# Fitting a nanobody to a plasmid stabilization system protein

A surface that mixes charged and oily groups poses a difficult chemical problem. Covering its hydrophobic side chains is favorable, but doing so also strips water from nearby charges, which then need new partners. Our target, a plasmid stabilization system protein from Pseudomonadota, presents such a surface, built from helices and a neighboring strand. All structures and binding outcomes described here are computed predictions, not measurements.

Target sequence: MRLLWRPSAEEDRRAIFLYIATDNIAAAEALDDRIASCARQLLDFPGSGREGRISNTRELVIPGTRYLIVYSASQETTEIIRVLHTAQKWPPDEDSPEN

Starting nanobody: QVQLVESGGGSVQAGGSLRLSCAASGNLRDFDFVGWFRQAPGKEREGVAALRTSDGYTYYADSVKGRFTVSLDNAKNTVYLQMNSLKPEDTALYYCAAYTYRRVGDDGNYERVSYWGQGTQVTVSA

Computed backbone of the complex, before any changes:
Amino acid sequence: MRLLWRPSAEEDRRAIFLYIATDNIAAAEALDDRIASCARQLLDFPGSGREGRISNTRELVIPGTRYLIVYSASQETTEIIRVLHTAQKWPPDEDSPEN
Amino acid sequence: QVQLVESGGGSVQAGGSLRLSCAASGNLRDFDFVGWFRQAPGKEREGVAALRTSDGYTYYADSVKGRFTVSLDNAKNTVYLQMNSLKPEDTALYYCAAYTYRRVGDDGNYERVSYWGQGTQVTVSA
């Protein structure tokens, strides 16, 4: 079982970390570690999220936070598609995903 | 392996200035961001100032805005913190840090990698 991070999800992680770290480095580290831990747990429990708003995706709310992981799971691969604050628009429009 | 070495700390009276330097053994532009953090005795480490390397965007803690300036000199591979109008509350051990993300291992994990200096002491007396 492999974990894949789509480039969009990689960018989401960096943006979230920067946003929080300049105010509270400990909180930024803790949230980023939790994002990574939740993504890794999806390798063992791919059904723990709910059915996603986009076809063939699932969404897992990260416990204790206002963030969620958008992912897909197949036979040998879990793909992390986005990491979003729950207040963000999702799905984005086709050509220009909302920040 | 990247090493970060801070310098420029010391003792100064309130209202004074200090300039901290952080020299890196690796190219600082290879990181997503670089910055300064501090820890006073008995307190948690806090962010002071950070710089995003891709476009030079800077962020400052509210407590230091208008007094501190972070900058990056790519030619010298060094990040600076200019500290003006210092207050006793600025007394702390100051750390330089650099962060990046990379894929690690064969299973596709995407991990935060951080490097920290050993710190330089700043002491501001009333």

Residues are numbered sequentially along each chain, without an antibody numbering scheme. The nanobody's third binding loop, CDR3, reaches both the helices and the strand, while CDR1, CDR2 and the framework add contacts with the helices. Every mutation is in the binder, and each trial is built on and compared with the running best, initially the starting nanobody.

## CDR3 and the target's charged helices

Trial 1 makes R112S in CDR3. Binder Arg112 lies against target Phe17 and Glu29 and forms salt bridges with target Asp32 and Asp33, though it also sits near the like charge of target Arg13. The modelled interaction gets much weaker, and the binder can no longer be placed reliably. Serine is short and neutral, so the lost reach and charge pairing probably outweigh any relief from repulsion.

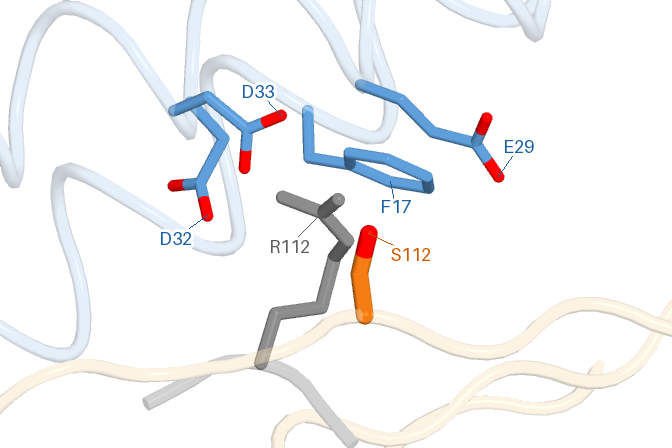
R112S is shown with target Phe17, Glu29, Asp32 and Asp33, with the old side chain gray, the new one orange and the target's residues blue. Here and below, any dashes link polar atoms that lie close in one sampled model; a bond that most other predictions lack is treated as absent in the text.

Trial 2 makes Y110H, also in CDR3. The tyrosine rests against target Trp5 and Glu10 and hydrogen-bonds to target Arg14, while its backbone bonds to target Arg13. The result is a weaker modelled interaction. Histidine keeps only the backbone bond, although binder Asn109 now meets target Leu3. The smaller, more polar ring seems to cover the surface around target Trp5 less well.

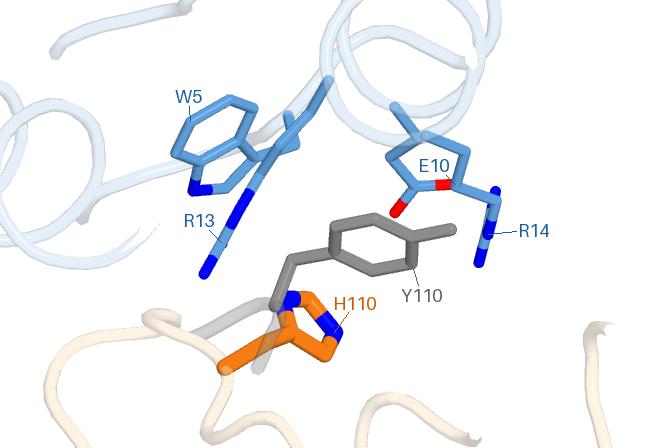
Y110H is shown with target Trp5, Glu10, Arg13 and Arg14.

Trial 3 combines Y101F/R112S. Binder Tyr101, in CDR3, lies against target Arg13, Arg14 and Asp32 and hydrogen-bonds to that aspartate, which binder Arg112 also engages. The modelled interaction weakens sharply, leaving no dependable structure to inspect. R112S does this by itself, so we learn little about the phenylalanine.

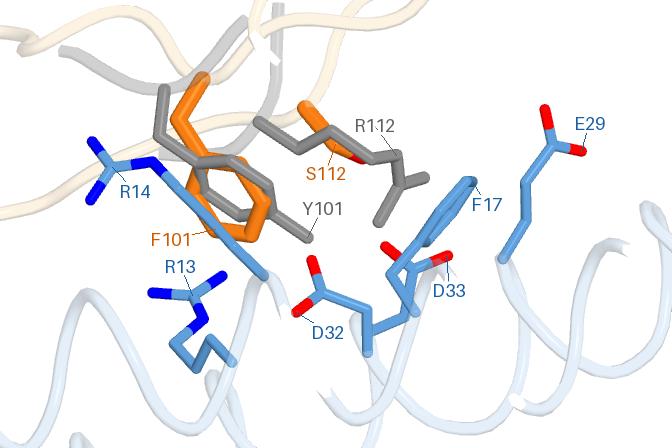
Y101F/R112S is shown with target Arg13, Arg14, Phe17, Glu29, Asp32 and Asp33.

## Across the three binding loops

Trial 4 makes D32E/R112L. The binder's own Asp32, in CDR1, only grazes target Arg14, while binder Arg112 pairs with target Asp32 and Asp33. Here the modelled interaction gets weaker. The longer binder Glu32 reaches target Arg14 to form a salt bridge, and the leucine touches target Phe17 and Asp32 without pairing charges. Nearby packing shifts, and binder Tyr99 loses its hydrogen bond to target Glu29. The missing positive charge is a plausible cause, but this trial cannot separate the mutations.

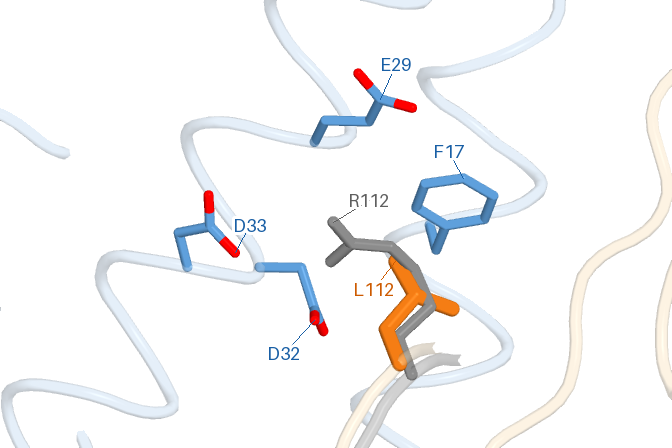
R112L is shown with target Phe17, Glu29, Asp32 and Asp33.

Trial 5 makes G108Q, replacing a CDR3 glycine that lightly brushes Leu3 and Trp5 of the target's strand. The modelled interaction is essentially unchanged, and the starting nanobody remains the running best. Glutamine leans against target Arg2, a contact that may only just repay the cost of ordering a flexible side chain.

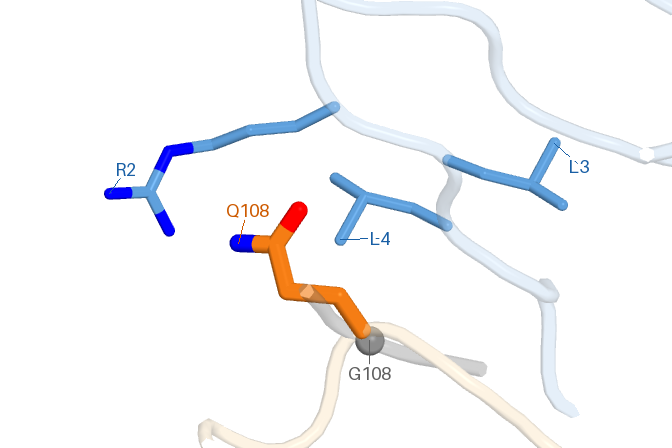
G108Q is shown with target Arg2, Leu3 and Leu4.

Trial 6 makes Y59F/R112G. Binder Tyr59, in CDR2, touches target Thr22, and binder Arg112 bridges to the target's aspartates. The modelled interaction becomes far weaker, with no clear binding arrangement. Removing the arginine side chain could account for this, as the serine result suggests, so the effect of Y59F stays unknown.

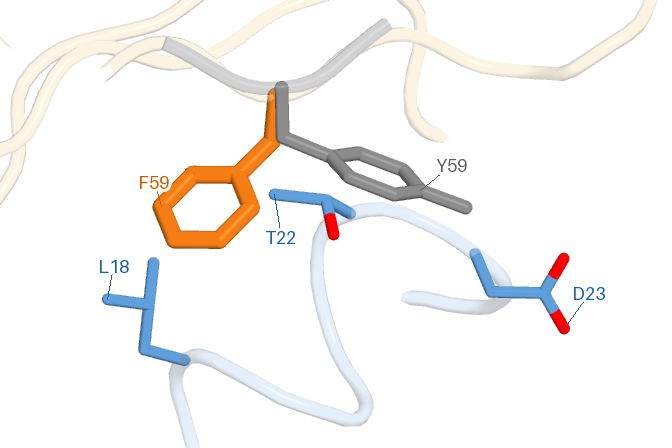
Y59F, with the variant laid onto the earlier design's pose, is shown with target Leu18, Thr22 and Asp23.

## Around the target's Phe17 and Trp5

Trial 7 makes Y99V/Y110I in CDR3. Binder Tyr99 contacts target Phe17 and hydrogen-bonds to target Glu29; binder Tyr110 covers target Trp5 and Glu10 and bonds to target Arg13 and Arg14. The modelled interaction gets stronger, and both mutations enter the running best.

Valine and isoleucine keep the packing partners, and the backbone bond to target Arg13 survives, but the tyrosines' side-chain hydrogen bonds disappear. Binder Asp32 gains a salt bridge with target Arg14, binder Phe33 meets that same arginine, and binder Arg103 bonds to the backbone of target Trp5. Compact hydrophobic side chains may let the surrounding loops settle closer, though the credit here belongs to the pair.

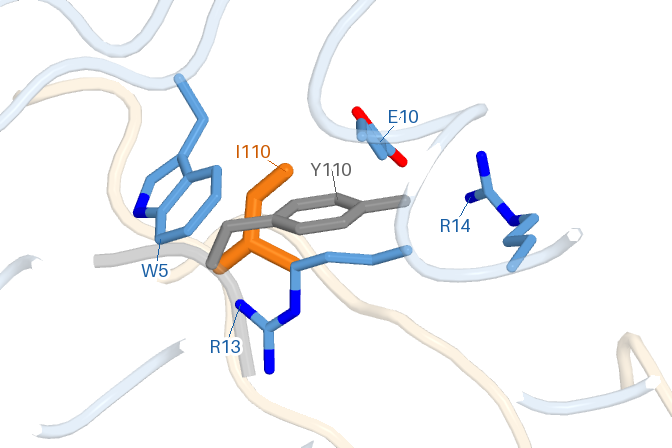
Y110I is shown with target Trp5, Glu10, Arg13 and Arg14.

Trial 8 makes V99L/Y101V. Binder Val99 sits against target Phe17, while binder Tyr101 spans target Arg13 and Arg14 and bonds to target Asp32. A much weaker modelled interaction follows, and the binder's position becomes uncertain. Leucine may crowd the target's ring, valine may be too short and nonpolar to replace tyrosine, or both.

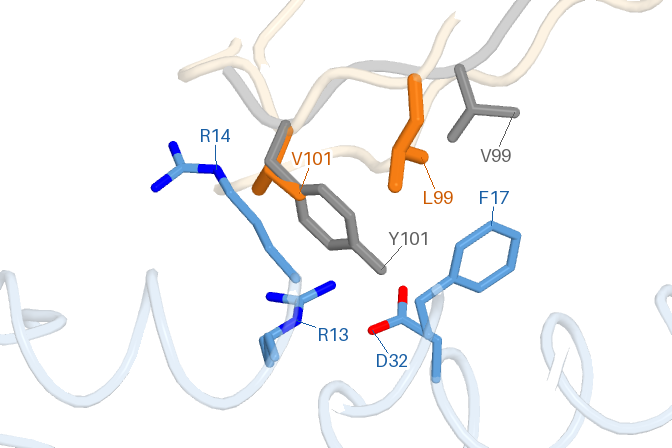
V99L/Y101V is shown with target Arg13, Arg14, Phe17 and Asp32.

Trial 9 makes R112L alone. The arginine lies along target Phe17, Glu29 and Asp32, with salt bridges to target Asp32 and Asp33. The modelled interaction weakens. Leucine still touches target Phe17 and Asp32, but the salt bridges vanish, as does the bond from binder Arg103 to target Trp5. Hydrocarbon bulk apparently does part of arginine's job, which would explain why leucine costs less than serine did in the starting design.

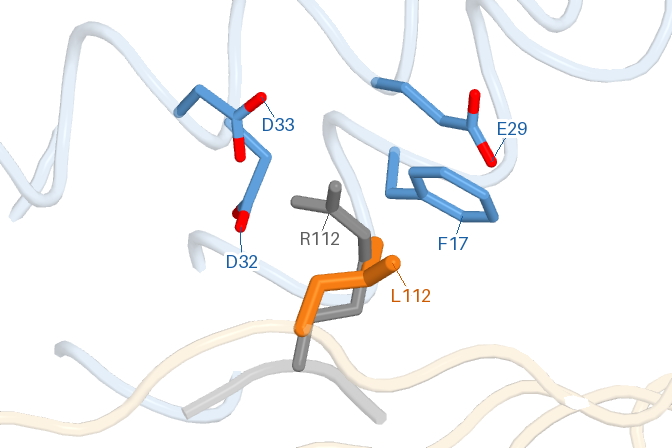
R112L is shown with target Phe17, Glu29, Asp32 and Asp33.

Trial 10 makes F33Q/Y59W. Binder Phe33, in CDR1, nestles against target Arg14, Phe17 and Leu18, and binder Tyr59 touches target Leu18 and Thr22. The modelled interaction gets far weaker, and no trustworthy complex emerges. Glutamine brings a polar amide to a largely oily patch, while tryptophan demands more room; either could be responsible.

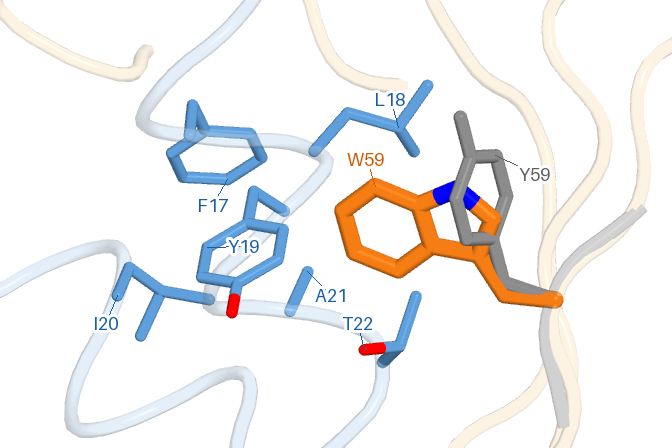
Y59W, with the variant laid onto the earlier design's pose, is shown with target Phe17, Leu18, Tyr19, Ile20, Ala21 and Thr22.

## The edge of the target's strand

Trial 11 makes G108S. In the running best, binder Gly108 shares a backbone-to-backbone hydrogen bond with target Trp5. The modelled interaction strengthens, so serine is carried forward. It has only glancing contact with target Leu3, Leu4 and Trp5, and the backbone bond is gone. These contacts do not explain the gain.

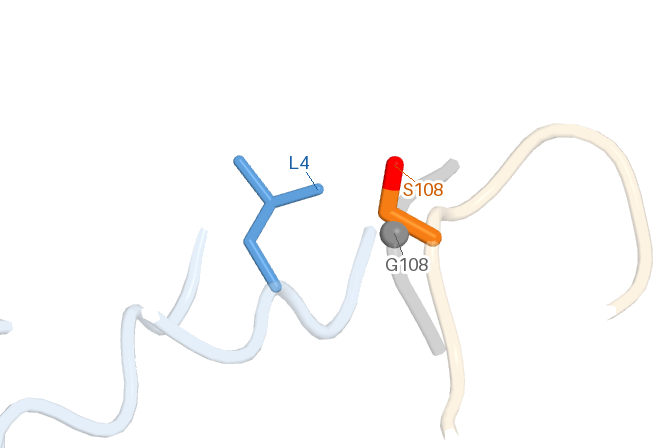
G108S is shown with target Leu4.

Trial 12 makes S108G/N109L. Both old CDR3 residues skim the target's strand near Leu3 and Trp5. The pair gives a stronger modelled interaction and becomes part of the running best.

The restored glycine bonds through its backbone to target Trp5, and the leucine reaches Arg40 and Leu43 on a target helix. Binder Asp107 gains a backbone pairing with target Leu3 and contact with target Leu43. Since this design differs from that of trial 7 only by N109L, the net gain over that design traces to leucine. It probably anchors the loop against the target's leucine and the hydrocarbon stem of the arginine.

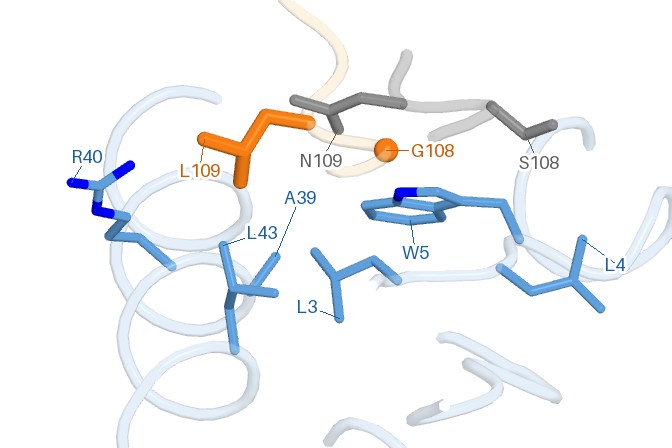
S108G/N109L is shown with target Leu3, Leu4, Trp5, Ala39, Arg40 and Leu43.

## CDR3 between helix and strand

Trial 13 makes Y101I, replacing the ring that lies against target Arg13, Arg14 and Asp32 and hydrogen-bonds to the aspartate. The modelled interaction is much weaker. Isoleucine contacts target Arg13, Arg14 and Phe17 and makes a backbone bond to target Arg14, but loses the aspartate entirely. Binder Asp107 also releases target Leu3 and Leu43. The missing ring, the missing hydroxyl or both could underlie the loss.

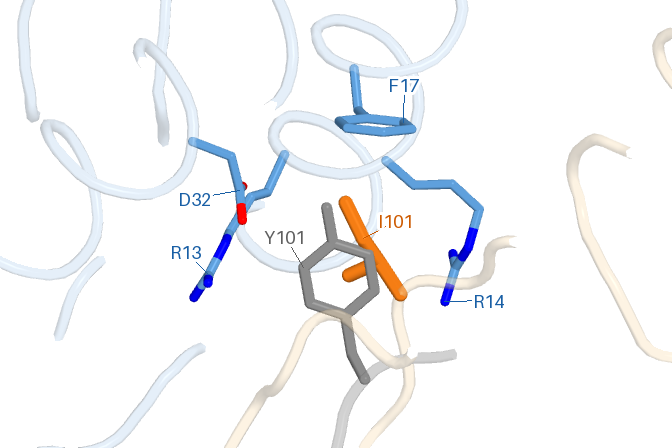
Y101I is shown with target Arg13, Arg14, Phe17 and Asp32.

Trial 14 makes I110Y, restoring the starting residue. The isoleucine covers target Trp5 and Glu10 and bonds through its backbone to target Arg13. With tyrosine, the modelled interaction gets weaker. It keeps those contacts and adds packing against target Arg13 and a hydrogen bond to target Arg14. However, binder Asp107 leaves target Leu43, and binder Gly108 loses its bond to target Trp5. The larger ring seems to gain local contacts at the expense of the loop's overall fit.

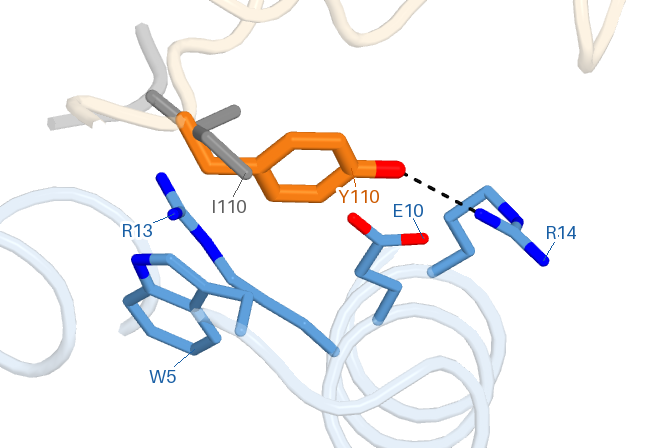
I110Y is shown with target Trp5, Glu10, Arg13 and Arg14.

Trial 15 makes G108Y at the glycine whose backbone bonds to target Trp5. This weakens the modelled interaction. Tyrosine reaches target Arg2, and binder Arg103 regains its bond to target Trp5, but the glycine's bond is lost. Binder Asp107 parts from target Leu3 and Leu43, and binder Leu109 from target Arg40. Since glutamine is tolerated and serine helps in earlier designs, the likely problem is a bulky ring displacing this version of the loop.

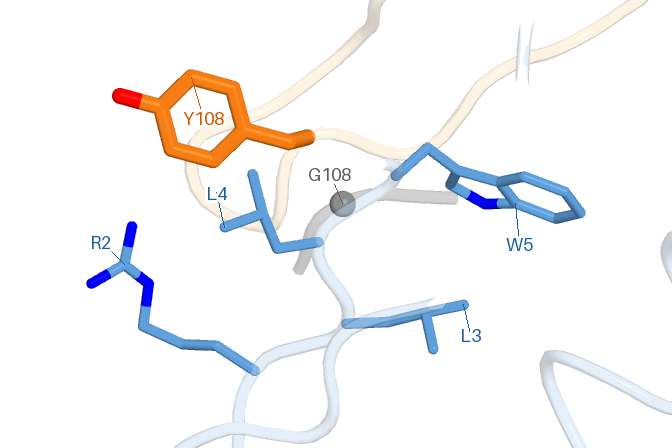
G108Y is shown with target Arg2, Leu3, Leu4 and Trp5.

Trial 16 makes Y101F alone, removing only the hydroxyl from the tyrosine that hydrogen-bonds to target Asp32. The modelled interaction weakens greatly. Phenylalanine still touches target Arg13, Arg14 and Asp32, and adds contact with target Phe17 and a backbone bond to target Arg14. Yet the bond to the aspartate is gone, and binder Asp107 and Leu109 lose the same contacts as in trial 15. The hydroxyl probably both satisfies a partly covered carboxylate and holds CDR3 in register, which also fits the isoleucine and valine results.

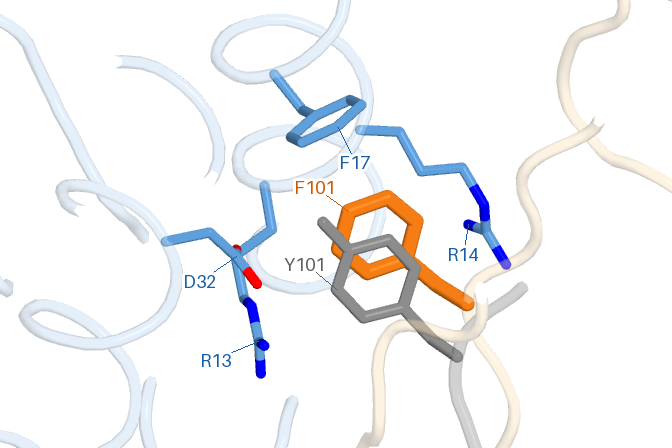
Y101F is shown with target Arg13, Arg14, Phe17 and Asp32.

## The whole interface

The overall best is the design from trial 12, which carries Y99V/N109L/Y110I relative to the start. Its modelled interaction is far stronger than the starting nanobody's, and its interface is predicted with confidence.

Final nanobody: QVQLVESGGGSVQAGGSLRLSCAASGNLRDFDFVGWFRQAPGKEREGVAALRTSDGYTYYADSVKGRFTVSLDNAKNTVYLQMNSLKPEDTALYYCAAVTYRRVGDDGLIERVSYWGQGTQVTVSA

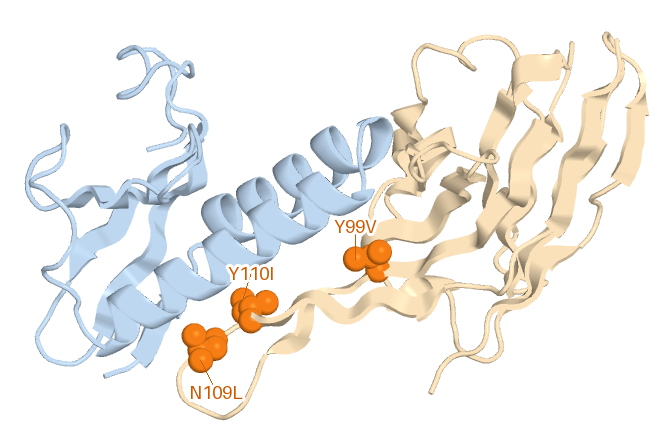
The final complex is shown with the target pale blue, the binder pale orange and the side chains that differ from the start as orange spheres.

The predictions favor a binder that gives the target's acidic patch specific partners: tyrosine at binder position 101, offering its hydroxyl to target Asp32, and arginine at 112, pairing with target Asp32 and Asp33. Around these they favor aliphatic side chains, with isoleucine at 110 against target Trp5 and Glu10 and leucine at 109 against target Arg40 and Leu43. Valine at 99 fits against target Phe17, although its separate contribution is untested. Binder Phe33 and Tyr59 cover target Leu18, and framework Phe37, Arg45 and Trp116 meet target Ile25, but no trial isolates their roles.

Along the strand, the predictions favor a small residue at binder position 108, in a loop whose backbone can bond to target Arg2, Leu3 and Trp5. They disfavor tyrosine at 108, histidine or tyrosine at 110, and the F33Q/Y59W pair. Among single mutations, the largest predicted penalties come from removing the hydroxyl at 101 or replacing the long, positive side chain at 112 with a short, neutral one.